# Exploring a nanobody's interface with an Hpt domain

The starting design is a 121-residue nanobody set against the helices of an Hpt domain-containing protein from Rhodobacterales. All structures and binding effects here are computed, not measured.

Target: MIDWNKVHELREDIGREDFSEVVDLFLEEVELTIAALGNADRSMEHDLHFLKGSASNLGFVAFADLCRQGETAASQGNAGKVNVPEIVGIYRDSKDAFLTDFDLKLAG

Starting design: EVQLVESGGGVVQPGGSLRLSCAASGFDFDDAIMSWVRQAPGKGPEWVSYILNPGFFSRYADSVKGRFTISRDNSKNTLYLQMNSLRPEDTALYYCAKPQGGNVKENFDLSSQGTLVTVSS

Co-folded model of the target and the binder:
């Protein structure tokens, strides 16, 4: 669900202060994009591409994989087959796992 | 083999603008943190900015904040630095860099040629 090695790598690369800011921005931007996912005036392919890339930075590997699958389906004209509830569900589970273990997994 | 090729440098007056480009190859650009580093004559390298994939987060040195904008185009494997309100102290050889691990603000691999920016009246 969470690749903690990737999370550690990012924090070491950019430092603890910047990393904290990235986490805050990630959660804010992802939740805004998820809330708008599937809206008629938005591109589902574009939104899923953004979610996939953003999620990969923080090791949200299960969420990123579902976003990648949805992006592919949307690019093939199958946006209506994208399982948005499943994407939202895996995000919530991933966020809960991330925040629950944040201090323990990042002690190091 | 990692290759980074900078371009867009030149001579400008104070207050002028330049846009630097960096063509990247030999690595997964989409998955990389990318940065700009500059080296003024007779000085050590100074970190300027970095940007995360897909570009939702960027950070700047205090000396350039508000004047420089880093961006990336992953479809072209290209990193950009828009430099506005240029000052004489911005004169330097500018390098793009793929950080080598550790703190991106302190660990630089400057094996490319760079592109020279000269700000003078």
């Amino acid at each position: 669900m969470i690749d903690w090695n990737k999370v550690h790598e990012l924090r070491e690369d950019i430092g603890r202060e910047d990393f904290s800011e990235v986490v805050d921005l990630f959660l804010e931007e992802v939740e805004l994009t998820i809330a708008a996912l599937g809206n008629a005036d938005r591109s589902m392919e574009h939104d899923l591409h953004f979610l996939k890339g953003s999620a990969s930075n923080l090791g949200f590997v299960a969420f990123a994989d579902l976003c990648r699958q949805g992006e592919t389906a949307a690019s093939q004209g199958n946006a209506g087959k994208v399982n948005v509830p499943e994407i939202v569900g895996i995000y919530r589970d991933s966020k809960d796992a991330f925040l629950t273990d944040f201090d323990l997994k990042l002690a190091g | 083999e990692v290759q980074l090729v900078e371009s867009g440098g030149g001579v400008v007056q104070p207050g002028g603008s330049l846009r630097l480009s960096c063509a990247a190859s030999g690595f997964d650009f989409d998955d990389a943190i990318m940065s700009w580093v500059r080296q003024a004559p007779g000085k050590g390298p100074e970190w300027v900015s970095y940007i995360l994939n897909p570009g939702f987060f960027s950070r700047y040195a205090d000396s350039v904040k508000g004047r420089f904008t880093i961006s990336r185009d992953n479809s072209k494997n290209t990193l950009y630095l828009q430099m506005n309100s240029l000052r004489p102290e911005d004169t330097a050889l500018y390098y793009c860099a793929k950080p080598q691990g550790g703190n991106v603000k302190e660990n630089f691999d400057l094996s490319s040629q760079g592109t020279l920016v000269t700000v003078s009246s």

Numbering is sequential along each chain, not by an antibody scheme. Binder Leu52, Phe56 and Phe57 cover a hydrophobic patch formed by target Leu10, Val22, Leu25 and Phe26. Binder Tyr50, Arg59 and Lys105 converge on target Asp18, while binder Val104 pairs backbones with target Asp13. Each variant changes the baseline, meaning the best binder so far.

## 1. p.Asn53Trp

I'm tempted to drop p.Asn53Trp. Would that mean missing a better binder?

Prediction: No, it binds about the same, so the baseline stays. Tryptophan rests against target Ser54 and Asn57, but a backbone hydrogen bond to Asn57 and neighboring contacts with target Leu10 and Gly53 disappear. Gains and losses may cancel.

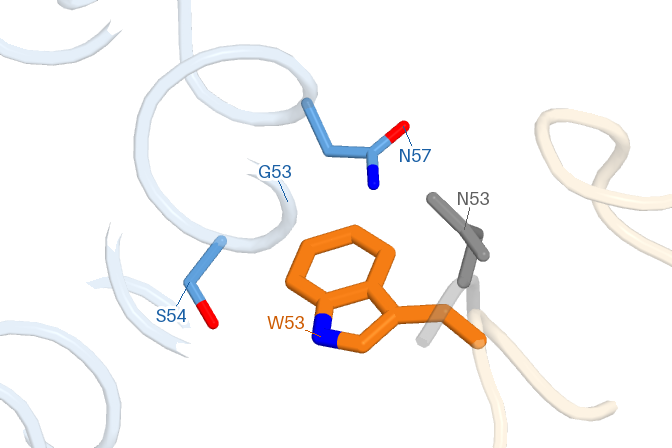
Change p.Asn53Trp, with the old side chain gray, the new one orange, and target Gly53, Ser54 and Asn57 blue. In every panel, a dashed line is a polar contact in that particular model; the description keeps to bonds found in a majority of the models.

## 2. p.Leu52Tyr, p.Gly101Glu, p.Lys105Arg

Is it true that these changes leave binding unaffected?

Prediction: No, binding drops sharply, and no reliable pose emerges. Tyrosine may crowd target Leu10 and Val22, and glutamate may repel target Asp13, but the effects cannot be separated.

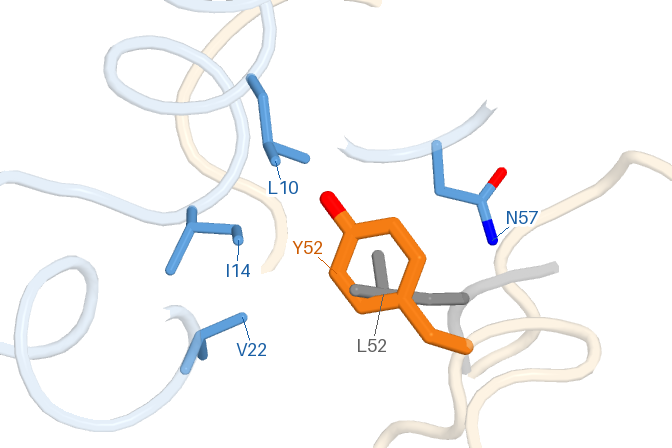
Change p.Leu52Tyr with target Leu10, Ile14, Val22 and Asn57.

## 3. p.Asp30Glu, p.Pro54Ile, p.Val104Ile

Consider this trio. Does it raise, lower or preserve binding?

Prediction: It raises binding and becomes the baseline. Where proline met target Gly53, binder Ile54 reaches target Val22, Phe26, Asn57 and Leu58. Binder Glu30 and Gly102 gain backbone hydrogen bonds to target Asn57 and Asp13, respectively, and binder Ile104 keeps the backbone pairing. Fuller hydrophobic packing plausibly helps, though no change is isolated.

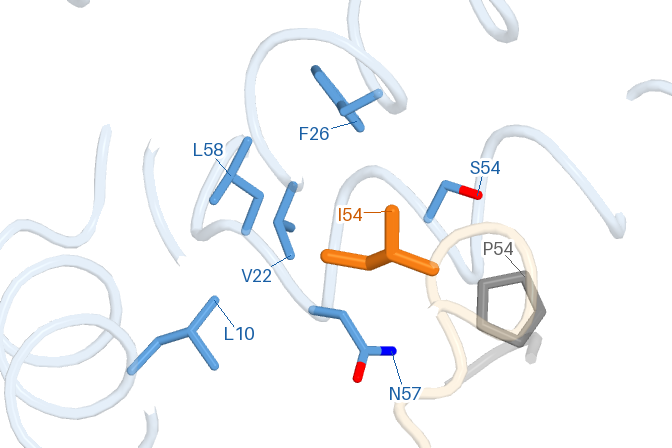
Change p.Pro54Ile with target Val22, Phe26, Asn57 and Leu58, the old binder overlaid on the new pose.

## 4. p.Ile33Met, p.Ile54His, p.Ile104Asn

Would skipping this variant mean missing a better binder?

Prediction: No, it fares far worse and cannot be placed with confidence. Polar histidine may suit the hydrophobic surroundings of binder Ile54 poorly, though the other changes, both near target Asp13, could contribute.

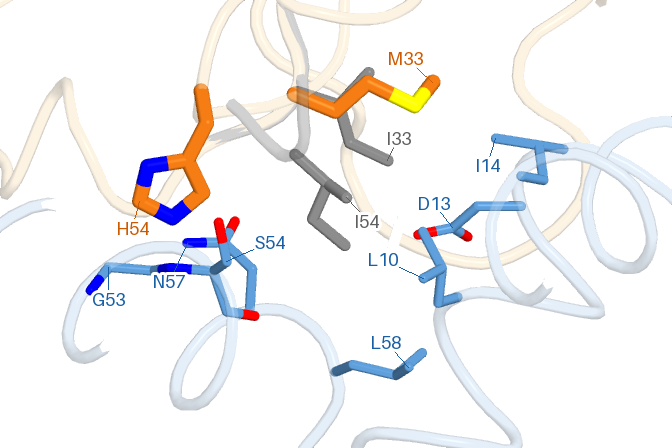
Changes p.Ile54His and p.Ile33Met overlaid on the baseline pose, with target Leu10, Asp13, Asn57 and Leu58.

## 5. p.Asp31Arg, p.Ile33Asn, p.Leu52Lys

Is binding indifferent to these changes?

Prediction: No, it falls steeply, leaving no dependable pose. One possible cause is lysine's charge arriving where leucine touched the nonpolar target residues Leu10, Ile14 and Val22.

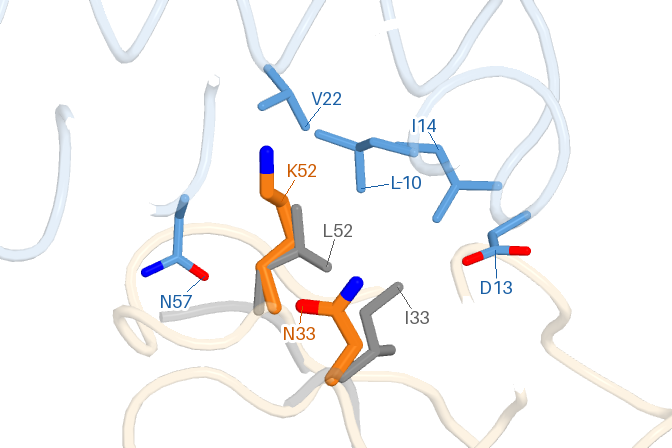
Changes p.Leu52Lys and p.Ile33Asn overlaid on the baseline pose, with target Leu10, Ile14 and Val22.

## 6. p.Glu30Asp, p.Asn53Asp, p.Asn103Gly

Does this combination raise, lower or preserve binding?

Prediction: It lowers binding greatly, and the pose is uncertain. Shortening binder Glu30 might disturb its backbone hydrogen bond to target Asn57. Both asparagines only graze the target, so the old contacts explain little.

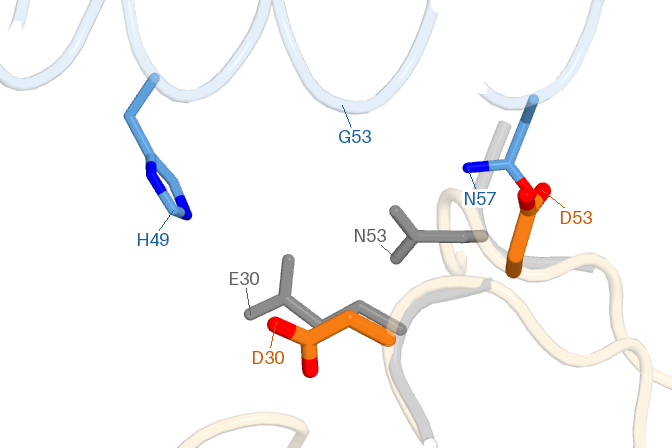
Changes p.Glu30Asp and p.Asn53Asp overlaid on the baseline pose, with target His49, Gly53 and Asn57.

## 7. p.Gly55Arg

If I drop p.Gly55Arg, do I miss a better binder?

Prediction: No, binding declines. Unlike glycine, arginine leans on target Leu25 and forms salt bridges with target Glu28 and Glu29. However, binder Glu30 loses its bond to target Asn57, and binder Leu52 leaves target Ile14. These losses may outweigh the new charge pairs.

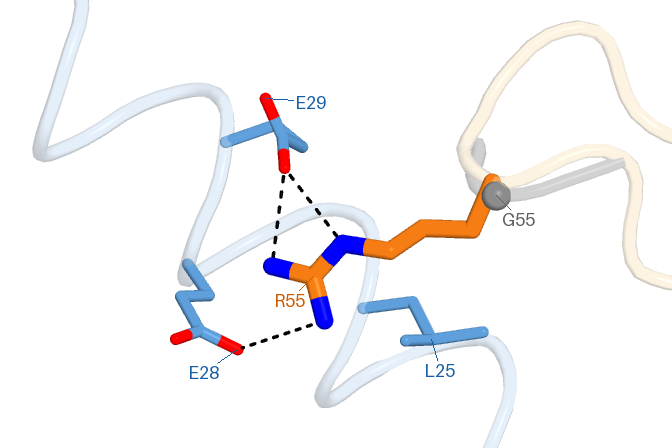
Change p.Gly55Arg with target Leu25, Glu28 and Glu29, the old binder overlaid on the new pose.

## 8. p.Asn53His, p.Phe57Lys, p.Ile104Phe

Is it true that this set makes no difference to binding?

Prediction: No, binding is much weaker, with no trustworthy pose. Lysine might complement target Asp18 and Glu21, but it removes the ring covering target Val22 and Leu25. That loss is one suspect among the three changes.

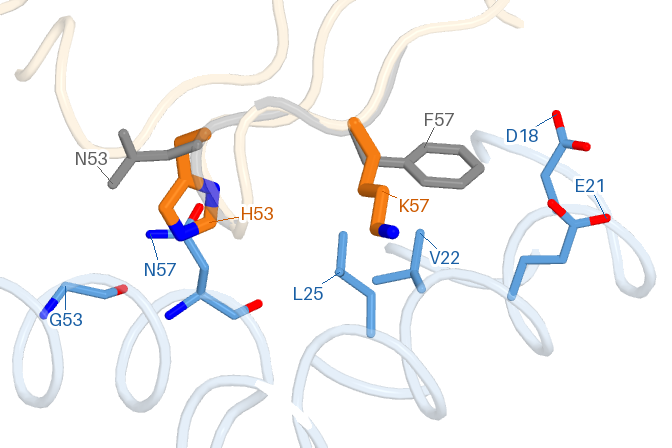
Changes p.Phe57Lys and p.Asn53His overlaid on the baseline pose, with target Glu21, Val22, Leu25 and Asn57.

## 9. p.Phe56Ser

Consider p.Phe56Ser. Does binding rise, fall or hold?

Prediction: It rises, and serine joins the baseline. Binder Phe56, though packed in the starting design, has no stable contact by this stage. Serine hydrogen-bonds to target Glu29 through side chain and backbone, and binder Asn53 regains its backbone bond to target Asn57. Trading an idle ring for a small polar partner probably helps.

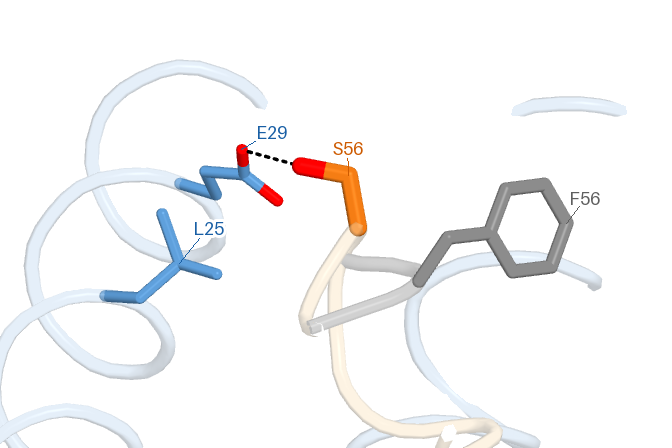
Change p.Phe56Ser with target Leu25 and Glu29.

## 10. p.Lys105Arg

Would leaving out p.Lys105Arg cost me a better binder?

Prediction: No, binding declines sharply. Arginine keeps the salt bridge to target Asp18, but binder Ser56 loses its hydrogen bonds to target Glu29. The local contact does not explain the decline; even a conservative swap may unsettle distant contacts.

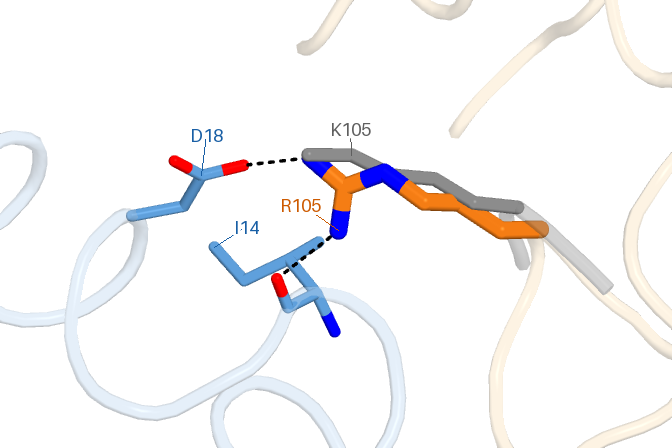
Change p.Lys105Arg with target Ile14 and Asp18.

## 11. p.Asp31Ala, p.Asn53Leu, p.Arg59Thr

Do these changes leave binding as it is?

Prediction: No, it drops heavily, and no convincing pose is found. Threonine cannot reproduce the salt bridges from binder Arg59 to target Asp18 and Glu21, a likely cost, although the changes near target Asn57 may also matter.

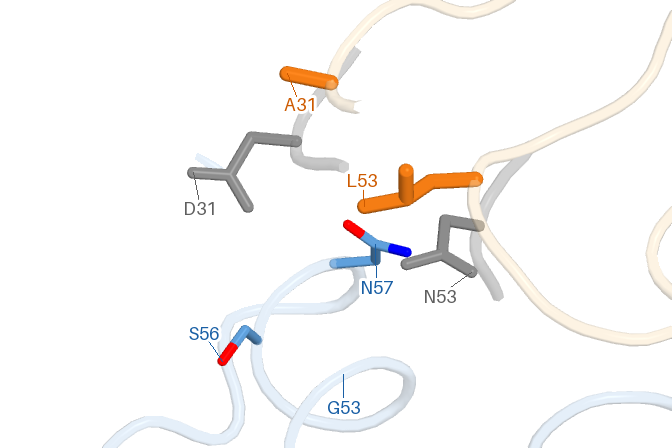
Changes p.Asn53Leu and p.Asp31Ala with target Gly53, Ser56 and Asn57.

## 12. p.Ser58Thr

Does p.Ser58Thr raise, lower or preserve binding?

Prediction: It lowers binding. Neither residue holds a lasting contact with the target, so the contacts offer no explanation.

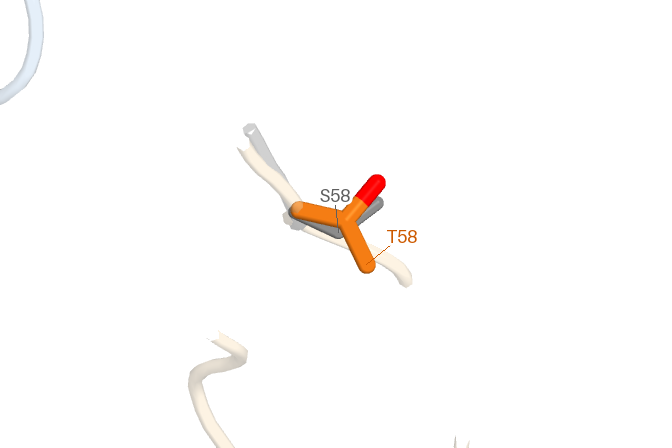
Change p.Ser58Thr, with no target residue near enough to draw.

## 13. p.Gly55Phe, p.Phe57His, p.Gly101Ala

I'm tempted to set this variant aside. Would I miss a better binder?

Prediction: No, it binds far less well. Binder Phe55 trades a backbone bond to target Ser54 for broad packing that includes target Leu25, Phe26 and Phe50. Yet binder His57 retains only target Val22, binder Leu52 leaves target Leu10 and Ile14, and binder Glu30 releases target Asn57. Alanine, like glycine, only brushes target Asp13. The new packing seems unable to repay those losses.

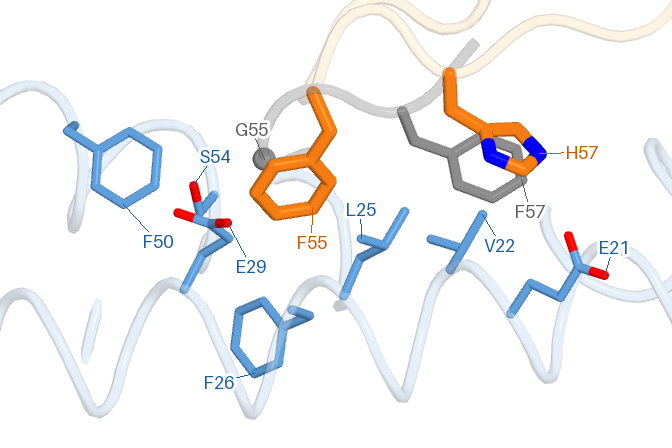
Changes p.Gly55Phe and p.Phe57His with target Val22, Leu25, Phe26 and Phe50.

## 14. p.Asp31Phe, p.Asn53Trp, p.Lys105Arg

Is it true that this trio leaves binding unaffected?

Prediction: No, binding rises, and all three enter the baseline. Where aspartate hardly reached the target, binder Phe31 lies against target His49, Phe50 and Gly53 and makes a backbone bond to target Asn57. Binder Trp53 exchanges asparagine's backbone bond for packing against target Leu10, Ser54, Asn57 and Leu58, plus a hydrogen bond to that serine. Binder Arg105 keeps target Asp18 and adds a bond to the backbone of target Ile14. Binder Glu30 and Leu52 give up some contacts.

Alone on earlier baselines, p.Asn53Trp is neutral and p.Lys105Arg very costly. The gain may therefore come from Phe31 or from the combination.

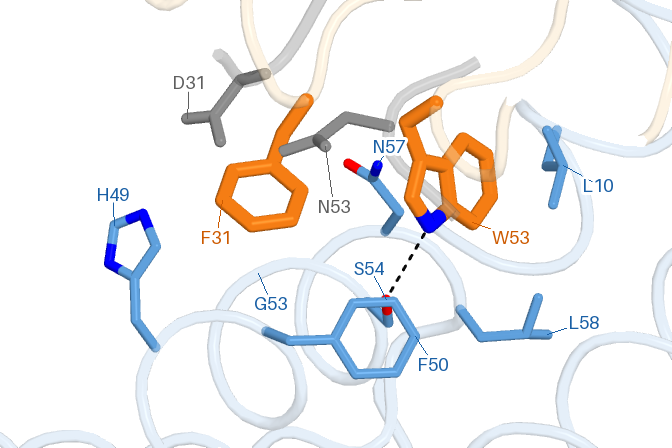
Changes p.Asn53Trp and p.Asp31Phe with target Leu10, His49, Phe50, Ser54 and Leu58.

## 15. p.Phe31Leu, p.Arg59Asp, p.Gly102Glu

Consider these changes. Does binding rise, fall or hold?

Prediction: It falls a long way. Leucine loses the ring's contacts with target His49 and Phe50. Aspartate replaces salt bridges with a like charge beside target Asp18, and binder positions 102 and 104 lose their backbone bonds to target Asp13. Adding acids to face an acidic surface probably hurts, despite new hydrogen bonds elsewhere.

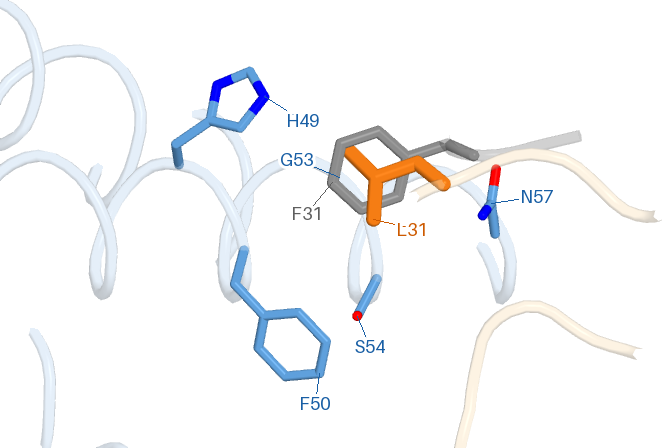
Change p.Phe31Leu with target His49, Phe50, Gly53 and Asn57.

## 16. p.Trp53Phe

Would dropping p.Trp53Phe mean missing a better binder?

Prediction: No, binding weakens greatly. Phenylalanine still touches target Leu10, Ser54 and Asn57, but misses target Leu58 and cannot hydrogen-bond to the serine. Binder Phe31 also leaves target Phe50. Tryptophan's reach and ring NH appear important in this setting.

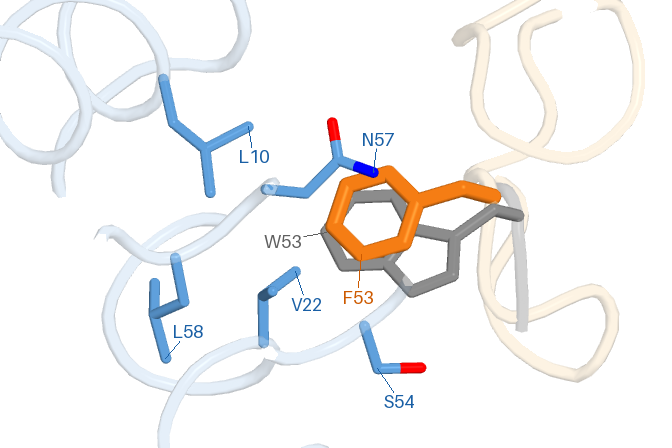
Change p.Trp53Phe with target Leu10, Ser54, Asn57 and Leu58.

## 17. p.Arg59Tyr

Is binding unaffected by p.Arg59Tyr?

Prediction: No, it drops sharply. Tyrosine touches and hydrogen-bonds to target Glu21, but the salt bridges to target Asp18 and Glu21 vanish. This single change suggests that positive charge matters here, consistent with the threonine and aspartate variants.

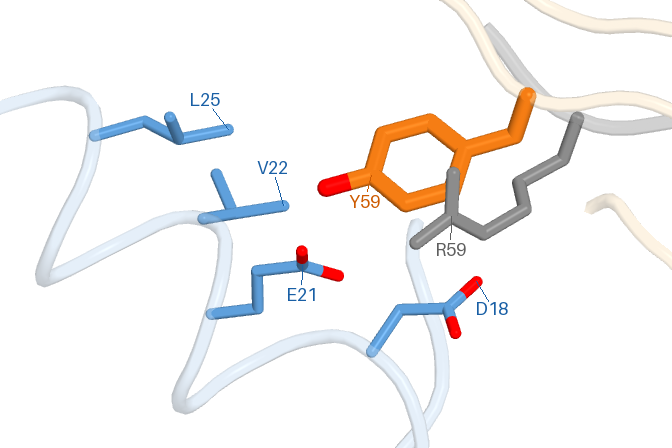
Change p.Arg59Tyr with target Asp18, Glu21, Val22 and Leu25.

## What this target favors

Variant 14 is the overall best, predicted to bind far better than the start. It carries p.Asp30Glu, p.Asp31Phe, p.Asn53Trp, p.Pro54Ile, p.Phe56Ser, p.Val104Ile and p.Lys105Arg.

Final design: EVQLVESGGGVVQPGGSLRLSCAASGFDFEFAIMSWVRQAPGKGPEWVSYILWIGSFSRYADSVKGRFTISRDNSKNTLYLQMNSLRPEDTALYYCAKPQGGNIRENFDLSSQGTLVTVSS

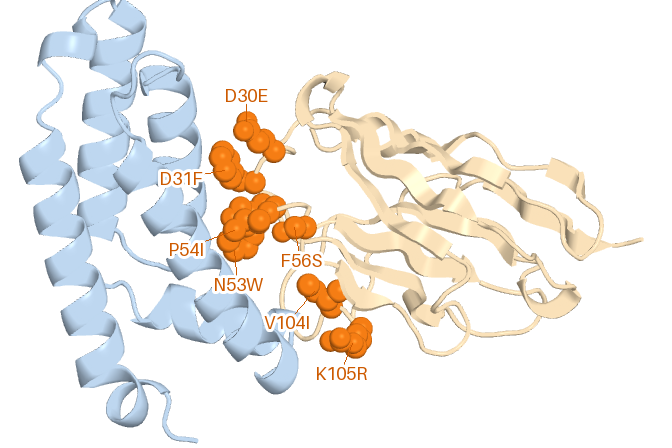
The final complex, with the target pale blue, the binder pale orange and the changed side chains as orange spheres.

The predictions favor hydrophobic coverage of the helices: binder Phe31 against target His49 and Phe50, binder Trp53 reaching target Ser54 and Leu58, and binder Leu52, Ile54 and Phe57 around target Val22 and Leu25. Beside this patch, they prefer serine to an idle ring at binder position 56, although its bonds to target Glu29 are not among the final contacts.

On the acidic side, they favor binder Arg59 bridging target Asp18 and Glu21, supported by binder Tyr50 and a positive residue at 105, where the choice of lysine or arginine appears to depend on context. Binder Gly102 and Ile104 hold target Asp13 through backbone bonds.

The predictions disfavor variants that remove the charge at binder position 59, shrink Trp53 to phenylalanine, enlarge Gly55 or put threonine at 58. Combinations that place polar residues at 52, 54 or 57, or acids near target Asp13 and Asp18, also fare poorly.